# Antibody binding to a streptococcal AraC-type domain

The target is a Streptococcus protein containing an AraC-type arabinose-binding/dimerisation domain.

Target sequence: MLADLLELVRYHDDQIASRSLHQSLGFKQSVVLYAMYQGETISNESSPEGKLLLVLEGRLLVSLTDQTHDVKAGGLISISAHQSYHLEAVTNCKYLQIEMV

Starting antibody Fv: VH: QVQLVQSGAEVKKPGASVKVSCKGSGYSLKKSYIHWVRQAPGQRLEWIGEIDPEDGKPKYNQKFKGRVTLTVDISASTAYMELSSLRSEDTAVYYCARKENRIGILQQLRIWGQGTLVTVSS VL: DVVMTQSPLSLPVTPGEPASISCRSSQSLVYVNGINLLNWYLQKPGQSPQLLIYGASNNFSGVPDRFSGSGSGTDFTLKISRVEAEDVGVYYCMQTRHSPPTFGQGTKVEIK

Predicted starting complex, target first:
């Protein structure tokens, strides 16, 4: 059991920090907790697996092929297998990324 | 630390040209677009144009079309703005500016050069 | 071009008192729901502009909480809850939603 996800990763100036959780959860699938400092980006990513992004705090701008979403805390968005995407931290934000089968 | 360092002040006569340099330090110039902005005495800031350092393709404010040329020299980590056919109303401080991340849309023009005064007088 | 209109253009303030600056645009600055492409800059005497607020309401890194931005669409406001001596300078709003990017006239904040 993981008690407080927000405390497992910290913000660092002009950085993206992450922590892999799959071992703590007993899973083979990738489960990663991210902390993105305001204005940081992740771009031109795609994956053979679909994934879920659950925003835990802050705001994350998620740009898909022809749609862009301002995902706030409590928001959940799915990204299809092989779909390109771009992320921009609107504020300092933490989100959980779960790869799907 | 990311910095943009510009060339020194220039005094020019009407009809001449000026070329202002903007040297990046702390990392590669390729990481984001370089923007140029000017400020004439008592006037608002005015966007001149931008250049993509990866392919060297500029985009200009239509107000300056035909008179401004933006270029970049990646090996020297330096961007240049050349303004031709100078007039007295081109007297201004000229700034280069950029964002930290190439693709981000929110934190535009977060890093600025120190400015270059260009004076056009007869 | 999108016209950005600031008011007031001159704002003398007593230290410790609040200040409020209005910025209006001739077109909507909404990018997506909740995101407006409107930035605020401060140009202190003898310095280059510095970013204060981005996306209408987000403080840039290191900007004190006494600065706050608000508004959406065409009407935006910058507030300083308690003006300090270091806040003197000219404040500009800038829109980046439409090409070309355009700035307001500037609001000169000074201690009276």
């Amino acid at each position: 059991m993981l008690a407080d996800l927000l405390e497992l990763v910290r913000y660092h100036d002009d950085q993206i920090a992450s922590r892999s959780l799959h071992q703590s959860l007993g899973f083979k699938q990738s489960v990663v907790l991210y902390a993105m400092y305001q204005g940081e980006t992740i771009s031109n990513e795609s994956s053979p697996e679909g994934k879920l992004l659950l925003v835990l705090e802050g705001r994350l701008l998620v740009s898909l092929t022809d749609q862009t979403h301002d995902v706030k805390a409590g928001g959940l968005i799915s990204i299809s297998a092989h779909q390109s995407y771009h992320l921009e931290a609107v504020t300092n934000c933490k989100y959980l990324q779960i790869e799907m089968v | 630390q990311v910095q943009l360092v510009q060339s020194g002040a220039e005094v020019k006569k009407p009809g001449a040209s000026v070329k202002v340099s903007c040297k990046g330090s702390g990392y590669s110039l390729k990481k984001s677009y370089i923007h140029w902005v000017r400020q004439a005495p008592g006037q608002r800031l005015e966007w001149i144009g931008e250049i993509d350092p990866e392919d060297g393709k500029p985009k200009y404010n239509q107000k300056f079309k035909g008179r401004v040329t933006l270029t970049v020299d990646i090996s020297a980590s330096t961007a240049y703005m050349e303004l031709s056919s100078l007039r007295s109303e081109d007297t201004a401080v000229y700034y280069c500016a950029r964002k930290e991340n190439r693709i981000g849309i929110l934190q535009q023009l977060r890093i600025w050069g120190q400015g270059t005064l260009v004076t056009v007088s007869s | 071009d999108v016209v950005m209109t600031q008011s007031p253009l001159s704002l003398p303030v007593t230290p410790g008192e609040p200040a409020s600056i209005s910025c209006r645009s001739s077109q909507s600055l909404v990018y997506v729901n909740g995101i407006n492409l409107l930035n605020w800059y401060l140009q202190k005497p003898g310095q280059s502009p510095q970013l204060l607020i981005y996306g209408a309401s987000n403080n840039f890194s290191g900007v004190p909480d006494r600065f706050s931005g608000s508004g959406s669409g065409t009407d935006f406001t910058l507030k300083i809850s308690r003006v300090e001596a270091e806040d003197v300078g000219v404040y500009y709003c800038m829109q980046t939603r439409h090409s070309p990017p355009t700035f307001g006239q500037g609001t000169k904040v000074e201690i009276k």

The site spans target strands, including G39–T41, R59, L61, D70 and H86–A89, and loops carrying D14, Y37, Q38 and V90. Numbering runs sequentially along each chain. All structures and shifts in binding are predictions, not measurements. Each design modifies the incumbent, the best design so far.

## CDR-H3 and CDR-L1

Problem: Is heavy-chain Q107H with light-chain G34D a predicted upgrade or downgrade for binding?

Solution: An upgrade, and the new incumbent. Histidine keeps the hydrogen bond to target Q38 and adds packing against it. Aspartate replaces a backbone hydrogen bond to target R59 with a salt bridge, despite the like charge of target D70 nearby. Either change could be responsible.

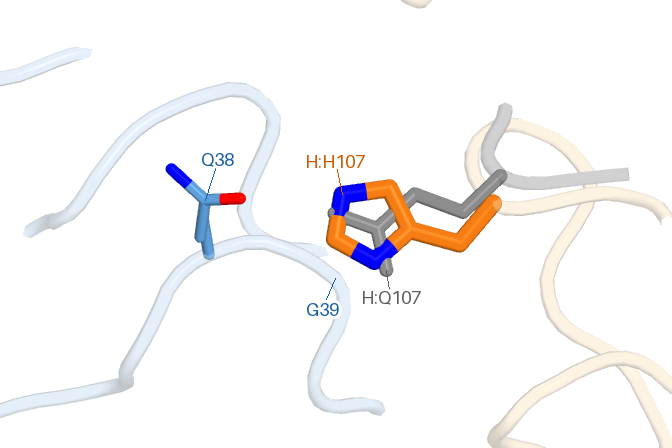
Heavy-chain Q107H beside target Q38 and G39, with the old side chain gray, the new orange and the target blue. These views use one predicted model apiece and draw its polar contacts as dashes; the text goes by what most predictions agree on, which may be fewer bonds.

Problem: Does heavy-chain I103R with light-chain D34G undermine the incumbent's predicted binding?

Solution: Yes, it does. Arginine only grazes target H86, where isoleucine packs, and glycine gives up the salt bridge to target R59. Both losses may matter.

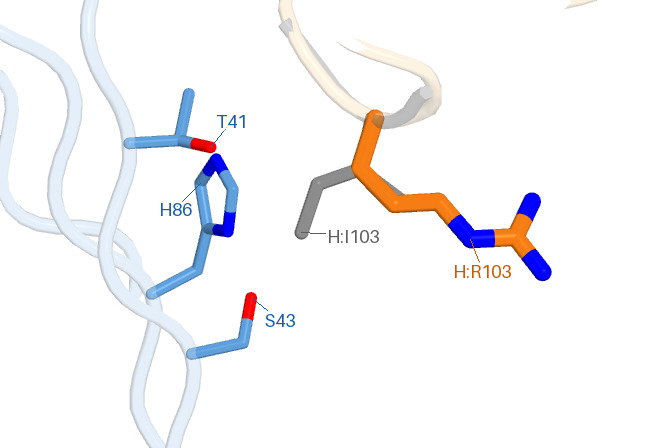
Heavy-chain I103R near target T41, S43 and H86.

## The light-chain framework and surrounding loops

Problem: Is light-chain Y54L expected to bind worse?

Solution: Yes, far worse. Tyrosine rests against target Q38 and hydrogen-bonds to the target's V90 backbone. Leucine has neither ring nor hydroxyl, a likely cause, though this design cannot be placed reliably.

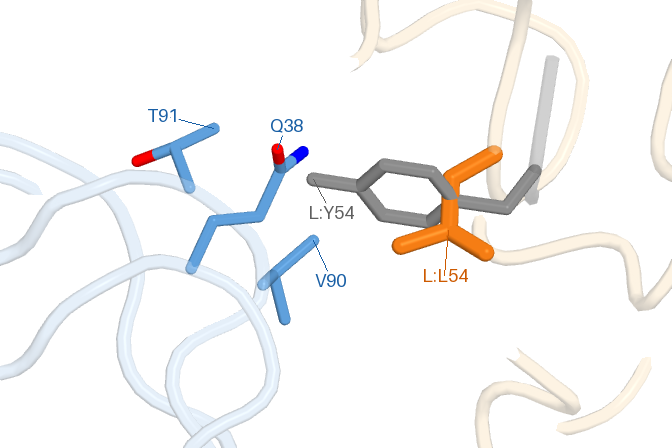
Light-chain Y54L near target Q38, V90 and T91.

Problem: For modelled binding, is heavy-chain I105S with light-chain D34G an upgrade or a downgrade?

Solution: A large downgrade, with no dependable pose. Glycine cannot form the salt bridge to target R59. Isoleucine bonds to target E88 through its backbone, as serine also could, so that contact leaves serine's role unexplained.

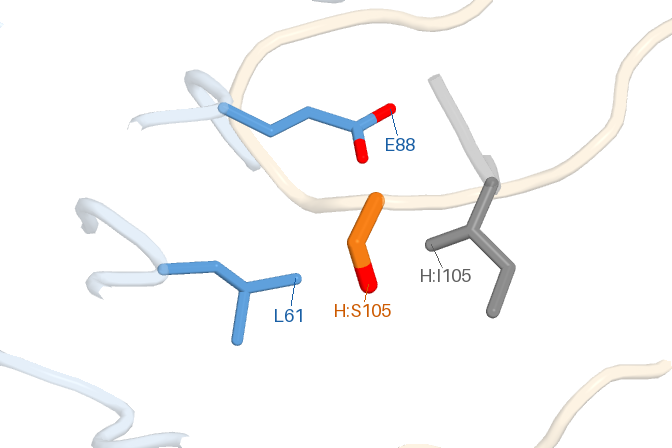
Heavy-chain I105S overlaid on the incumbent's pose, near target L61 and E88.

Problem: Does heavy-chain N101H with light-chain Y54R undermine computed binding?

Solution: Yes, severely. Asparagine hydrogen-bonds to the target's G39 backbone and lies against its T41. Histidine may fit poorly there, and flexible arginine may not replace tyrosine's ring at target Q38. The new geometry is uncertain.

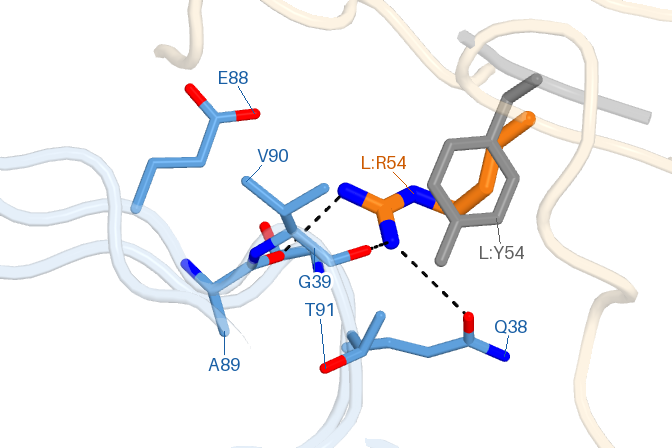
Light-chain Y54R near target Q38, E88 and V90.

## CDR-L1 against the strands

Problem: Is light-chain Y31R predicted to bind worse?

Solution: Yes, worse. Tyrosine only brushes target L61 and T68, and the arginine design has no trustworthy pose, so contacts do not explain the loss.

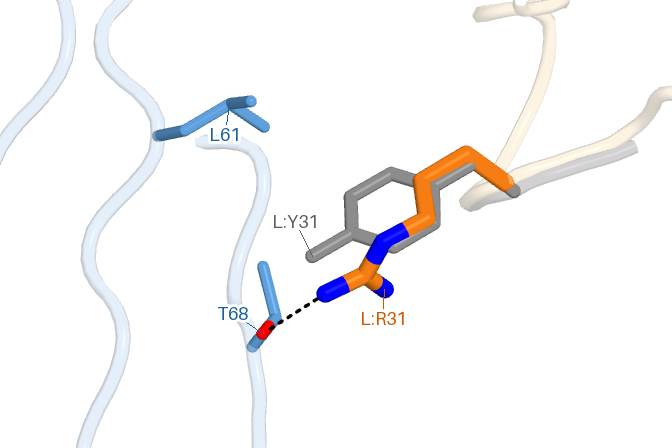
Light-chain Y31R near target L61 and T68.

Problem: Is light-chain D34K an upgrade or a downgrade in predicted binding?

Solution: A large downgrade. Aspartate pairs with target R59, whereas lysine would set one positive charge against another. Repulsion is plausible, though no reliable pose confirms it.

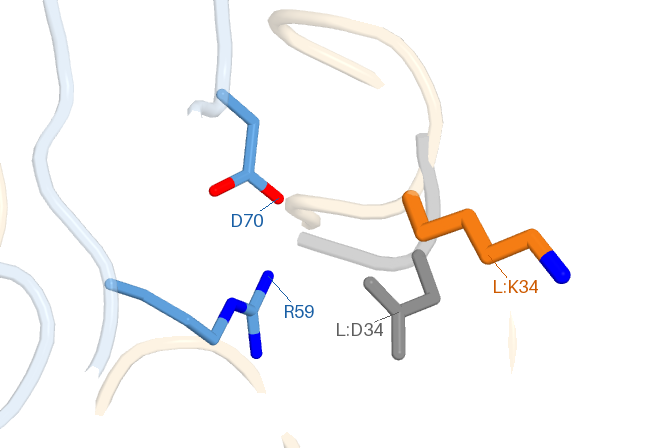
Light-chain D34K near target R59 and D70.

Problem: Does light-chain Y31H undermine the incumbent's modelled hold?

Solution: Yes, badly, and its placement is unclear. Tyrosine's faint contacts with target L61 and T68 again explain little; perhaps it supports the loop's shape.

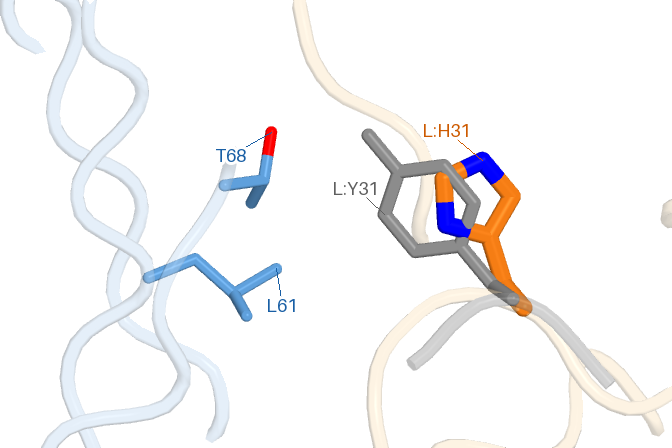
Light-chain Y31H beside target L61 and T68.

## CDR-H3 and its light-chain neighbours

Problem: Is heavy-chain E100R expected to bind worse?

Solution: No, better, and it becomes the incumbent. Glutamate sits near two like charges, target D14 and E40. Arginine forms a salt bridge with that E40, packs against D14 and hydrogen-bonds to its backbone, apparently turning repulsion into attraction.

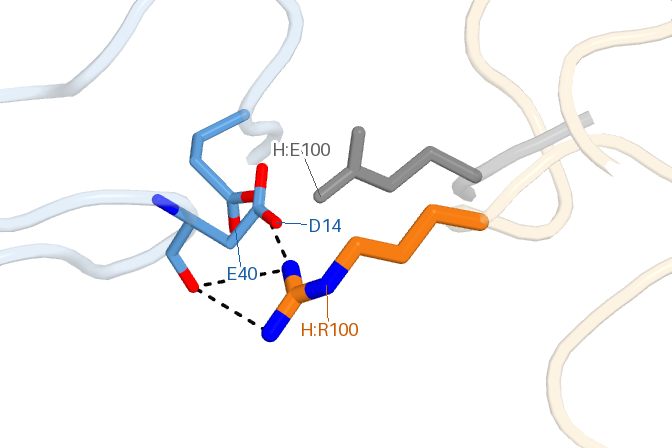
Heavy-chain E100R near target D14 and E40.

Problem: Is heavy-chain H107I with light-chain V32S a predicted upgrade or downgrade?

Solution: A large downgrade. Isoleucine's nonpolar side chain cannot keep histidine's hydrogen bond to target Q38. Serine meets target T68 more closely than valine does, while light-chain D34 swaps target R59 for K72. The lost polar contacts probably outweigh the gains.

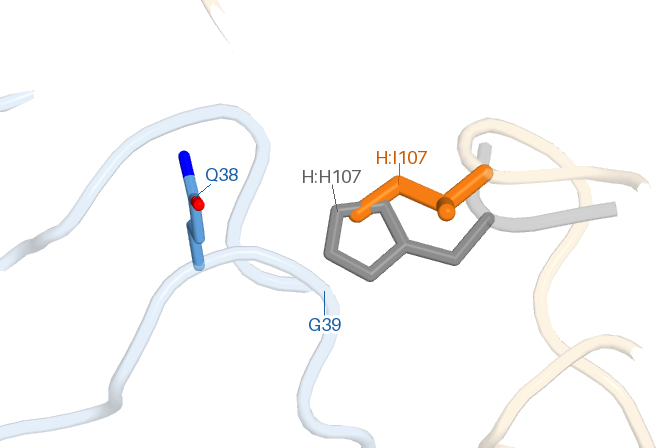
Heavy-chain H107I near target Q38 and G39.

Problem: Do heavy-chain G104D and L106W undermine computed binding?

Solution: Yes, greatly, leaving no credible pose. Glycine skims target T41 and E88, while leucine packs against target E88 and V90 and bonds to the former through its backbone. Aspartate may repel target E88, and tryptophan may be too bulky.

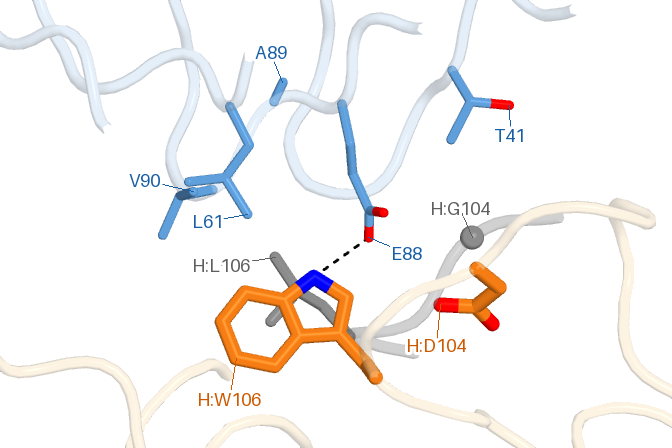
Heavy-chain G104D and L106W near target T41, E88 and V90.

Problem: Is light-chain Y31F with light-chain S61R predicted to bind worse?

Solution: Yes, worse. Phenylalanine gains packing against target T68 and arginine a salt bridge to target D14. However, serine's hydrogen bonds to target Y37 and Q38 vanish, as do heavy-chain H107's contacts. A new charge pair may not repay a disturbed network.

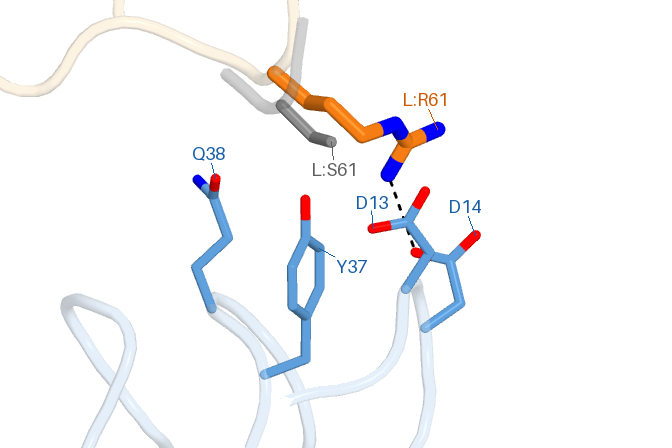
Light-chain S61R near target D14, Y37 and Q38.

Problem: For modelled binding, is heavy-chain H107G an upgrade or a downgrade?

Solution: A large downgrade. Glycine keeps none of histidine's steady contacts with target Q38 and G39, and the antibody shifts, suggesting that this side chain helps position it.

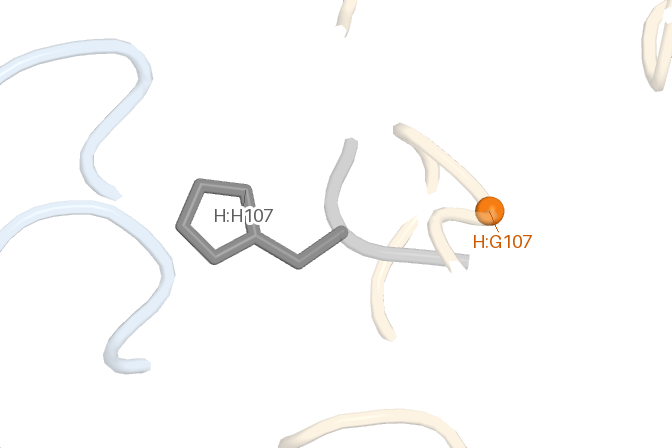
Heavy-chain H107G, with the incumbent overlaid on this design's pose.

Problem: Does heavy-chain H107K with light-chain I35Y undermine predicted binding?

Solution: Yes, sharply, and the pose is uncertain. Isoleucine nestles among target R59, L61, D70 and V90, where tyrosine may be too large. Lysine may also miss histidine's hydrogen bond to target Q38.

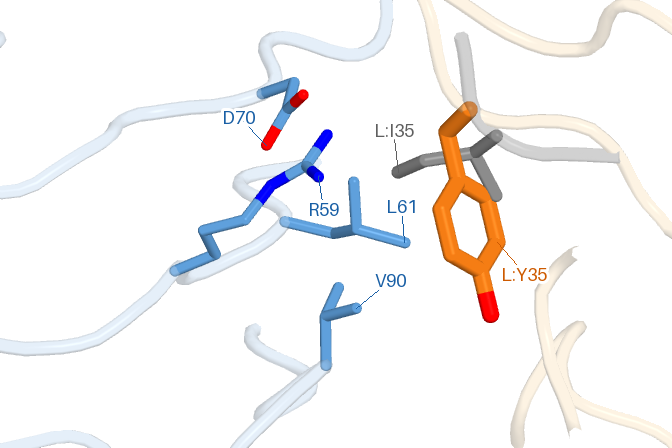
Light-chain I35Y among target R59, L61, D70 and V90.

Problem: Are heavy-chain R100Y and H107Y together expected to worsen binding?

Solution: Yes, greatly. Heavy-chain Y100 hydrogen-bonds to target D14 and E40 but lacks arginine's salt bridge, while heavy-chain Y107 loses steady contact with target Q38 and G39. Either could explain the drop.

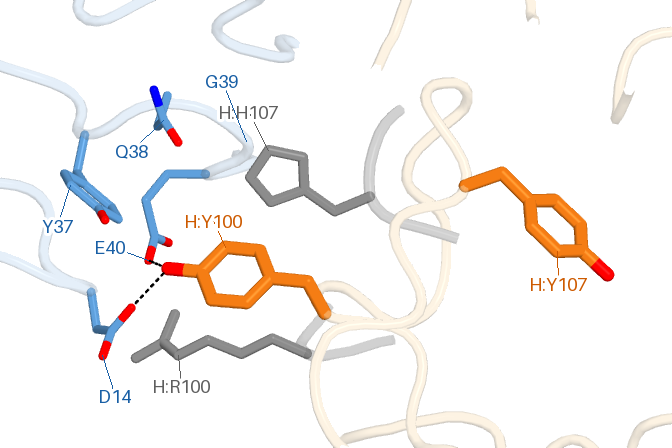
Heavy-chain R100Y and H107Y near target D14, Q38, G39 and E40.

Problem: Is heavy-chain N101D with light-chain Y54E a computed upgrade or downgrade?

Solution: A large downgrade, without a reliable pose. Asparagine and tyrosine hydrogen-bond to the target backbone at G39 and V90. Their charged replacements cannot donate side-chain hydrogen bonds and may be repelled by target E40 and E88.

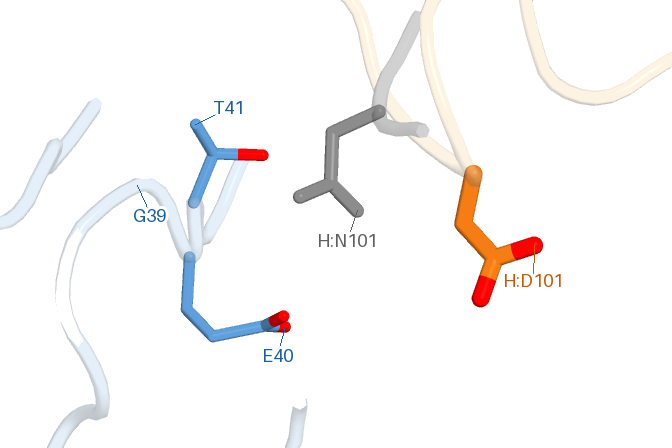
Heavy-chain N101D near target G39, E40 and T41.

Problem: Do heavy-chain I103R and H107Q undermine the incumbent's predicted binding?

Solution: No, they build on it, and both are kept. Arginine retains isoleucine's packing against target H86, adds a backbone hydrogen bond there and bonds to target S43. Glutamine preserves the bond to target Q38 with less packing. Arginine's earlier appearance in a losing pair suggests that its value depends on the accompanying residues, but neither change is tested alone.

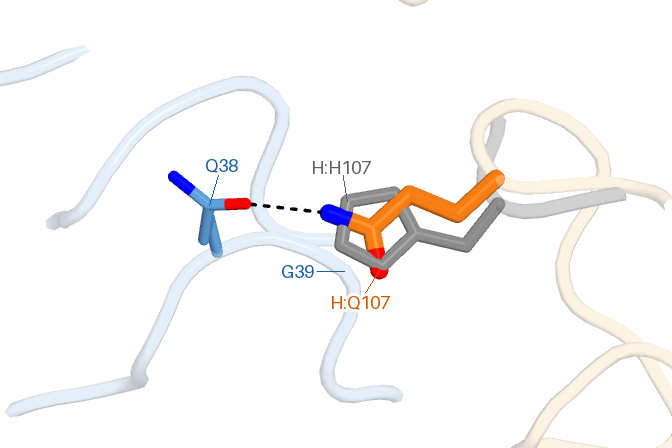
Heavy-chain H107Q near target Q38 and G39.

## The whole interface

The best design carries heavy-chain E100R and I103R and light-chain G34D, with heavy-chain 107 back to glutamine. It is predicted to bind far better than the start, with moderate confidence in its interface.

Final sequence: VH: QVQLVQSGAEVKKPGASVKVSCKGSGYSLKKSYIHWVRQAPGQRLEWIGEIDPEDGKPKYNQKFKGRVTLTVDISASTAYMELSSLRSEDTAVYYCARKRNRRGILQQLRIWGQGTLVTVSS VL: DVVMTQSPLSLPVTPGEPASISCRSSQSLVYVNDINLLNWYLQKPGQSPQLLIYGASNNFSGVPDRFSGSGSGTDFTLKISRVEAEDVGVYYCMQTRHSPPTFGQGTKVEIK

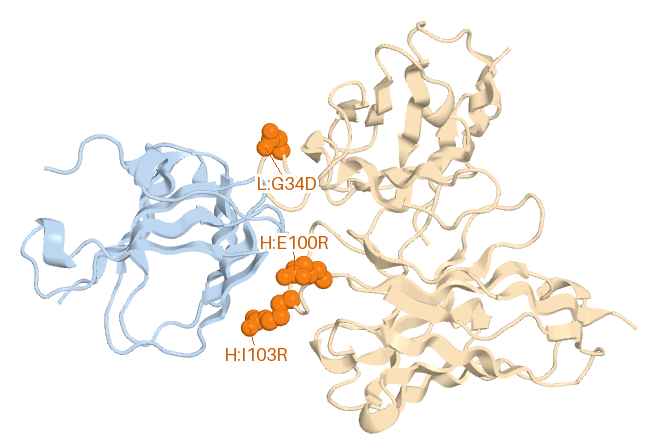
The final complex, with the target pale blue, the binder pale orange and side chains differing from the start as orange spheres.

The predictions favor complementary charges: arginine at heavy-chain 100 facing target D14 and E40, and probably aspartate at light-chain 34 facing target R59. Around target Y37–G39, they favor hydrogen-bonding side chains: heavy-chain N101, glutamine or histidine at heavy-chain 107, and light-chain Y54 and S61. Heavy-chain I105 and L106 and light-chain I35 supply aliphatic packing around target L61, while heavy-chain R103 reaches target S43 and H86.

They disfavor lysine at light-chain 34, glycine at heavy-chain 107, and replacing light-chain Y54 or even the lightly contacting Y31. On the weaker evidence of paired changes, they also disfavor acids at heavy-chain 101 and 104 and large aromatics at heavy-chain 106 and 107 or light-chain 35.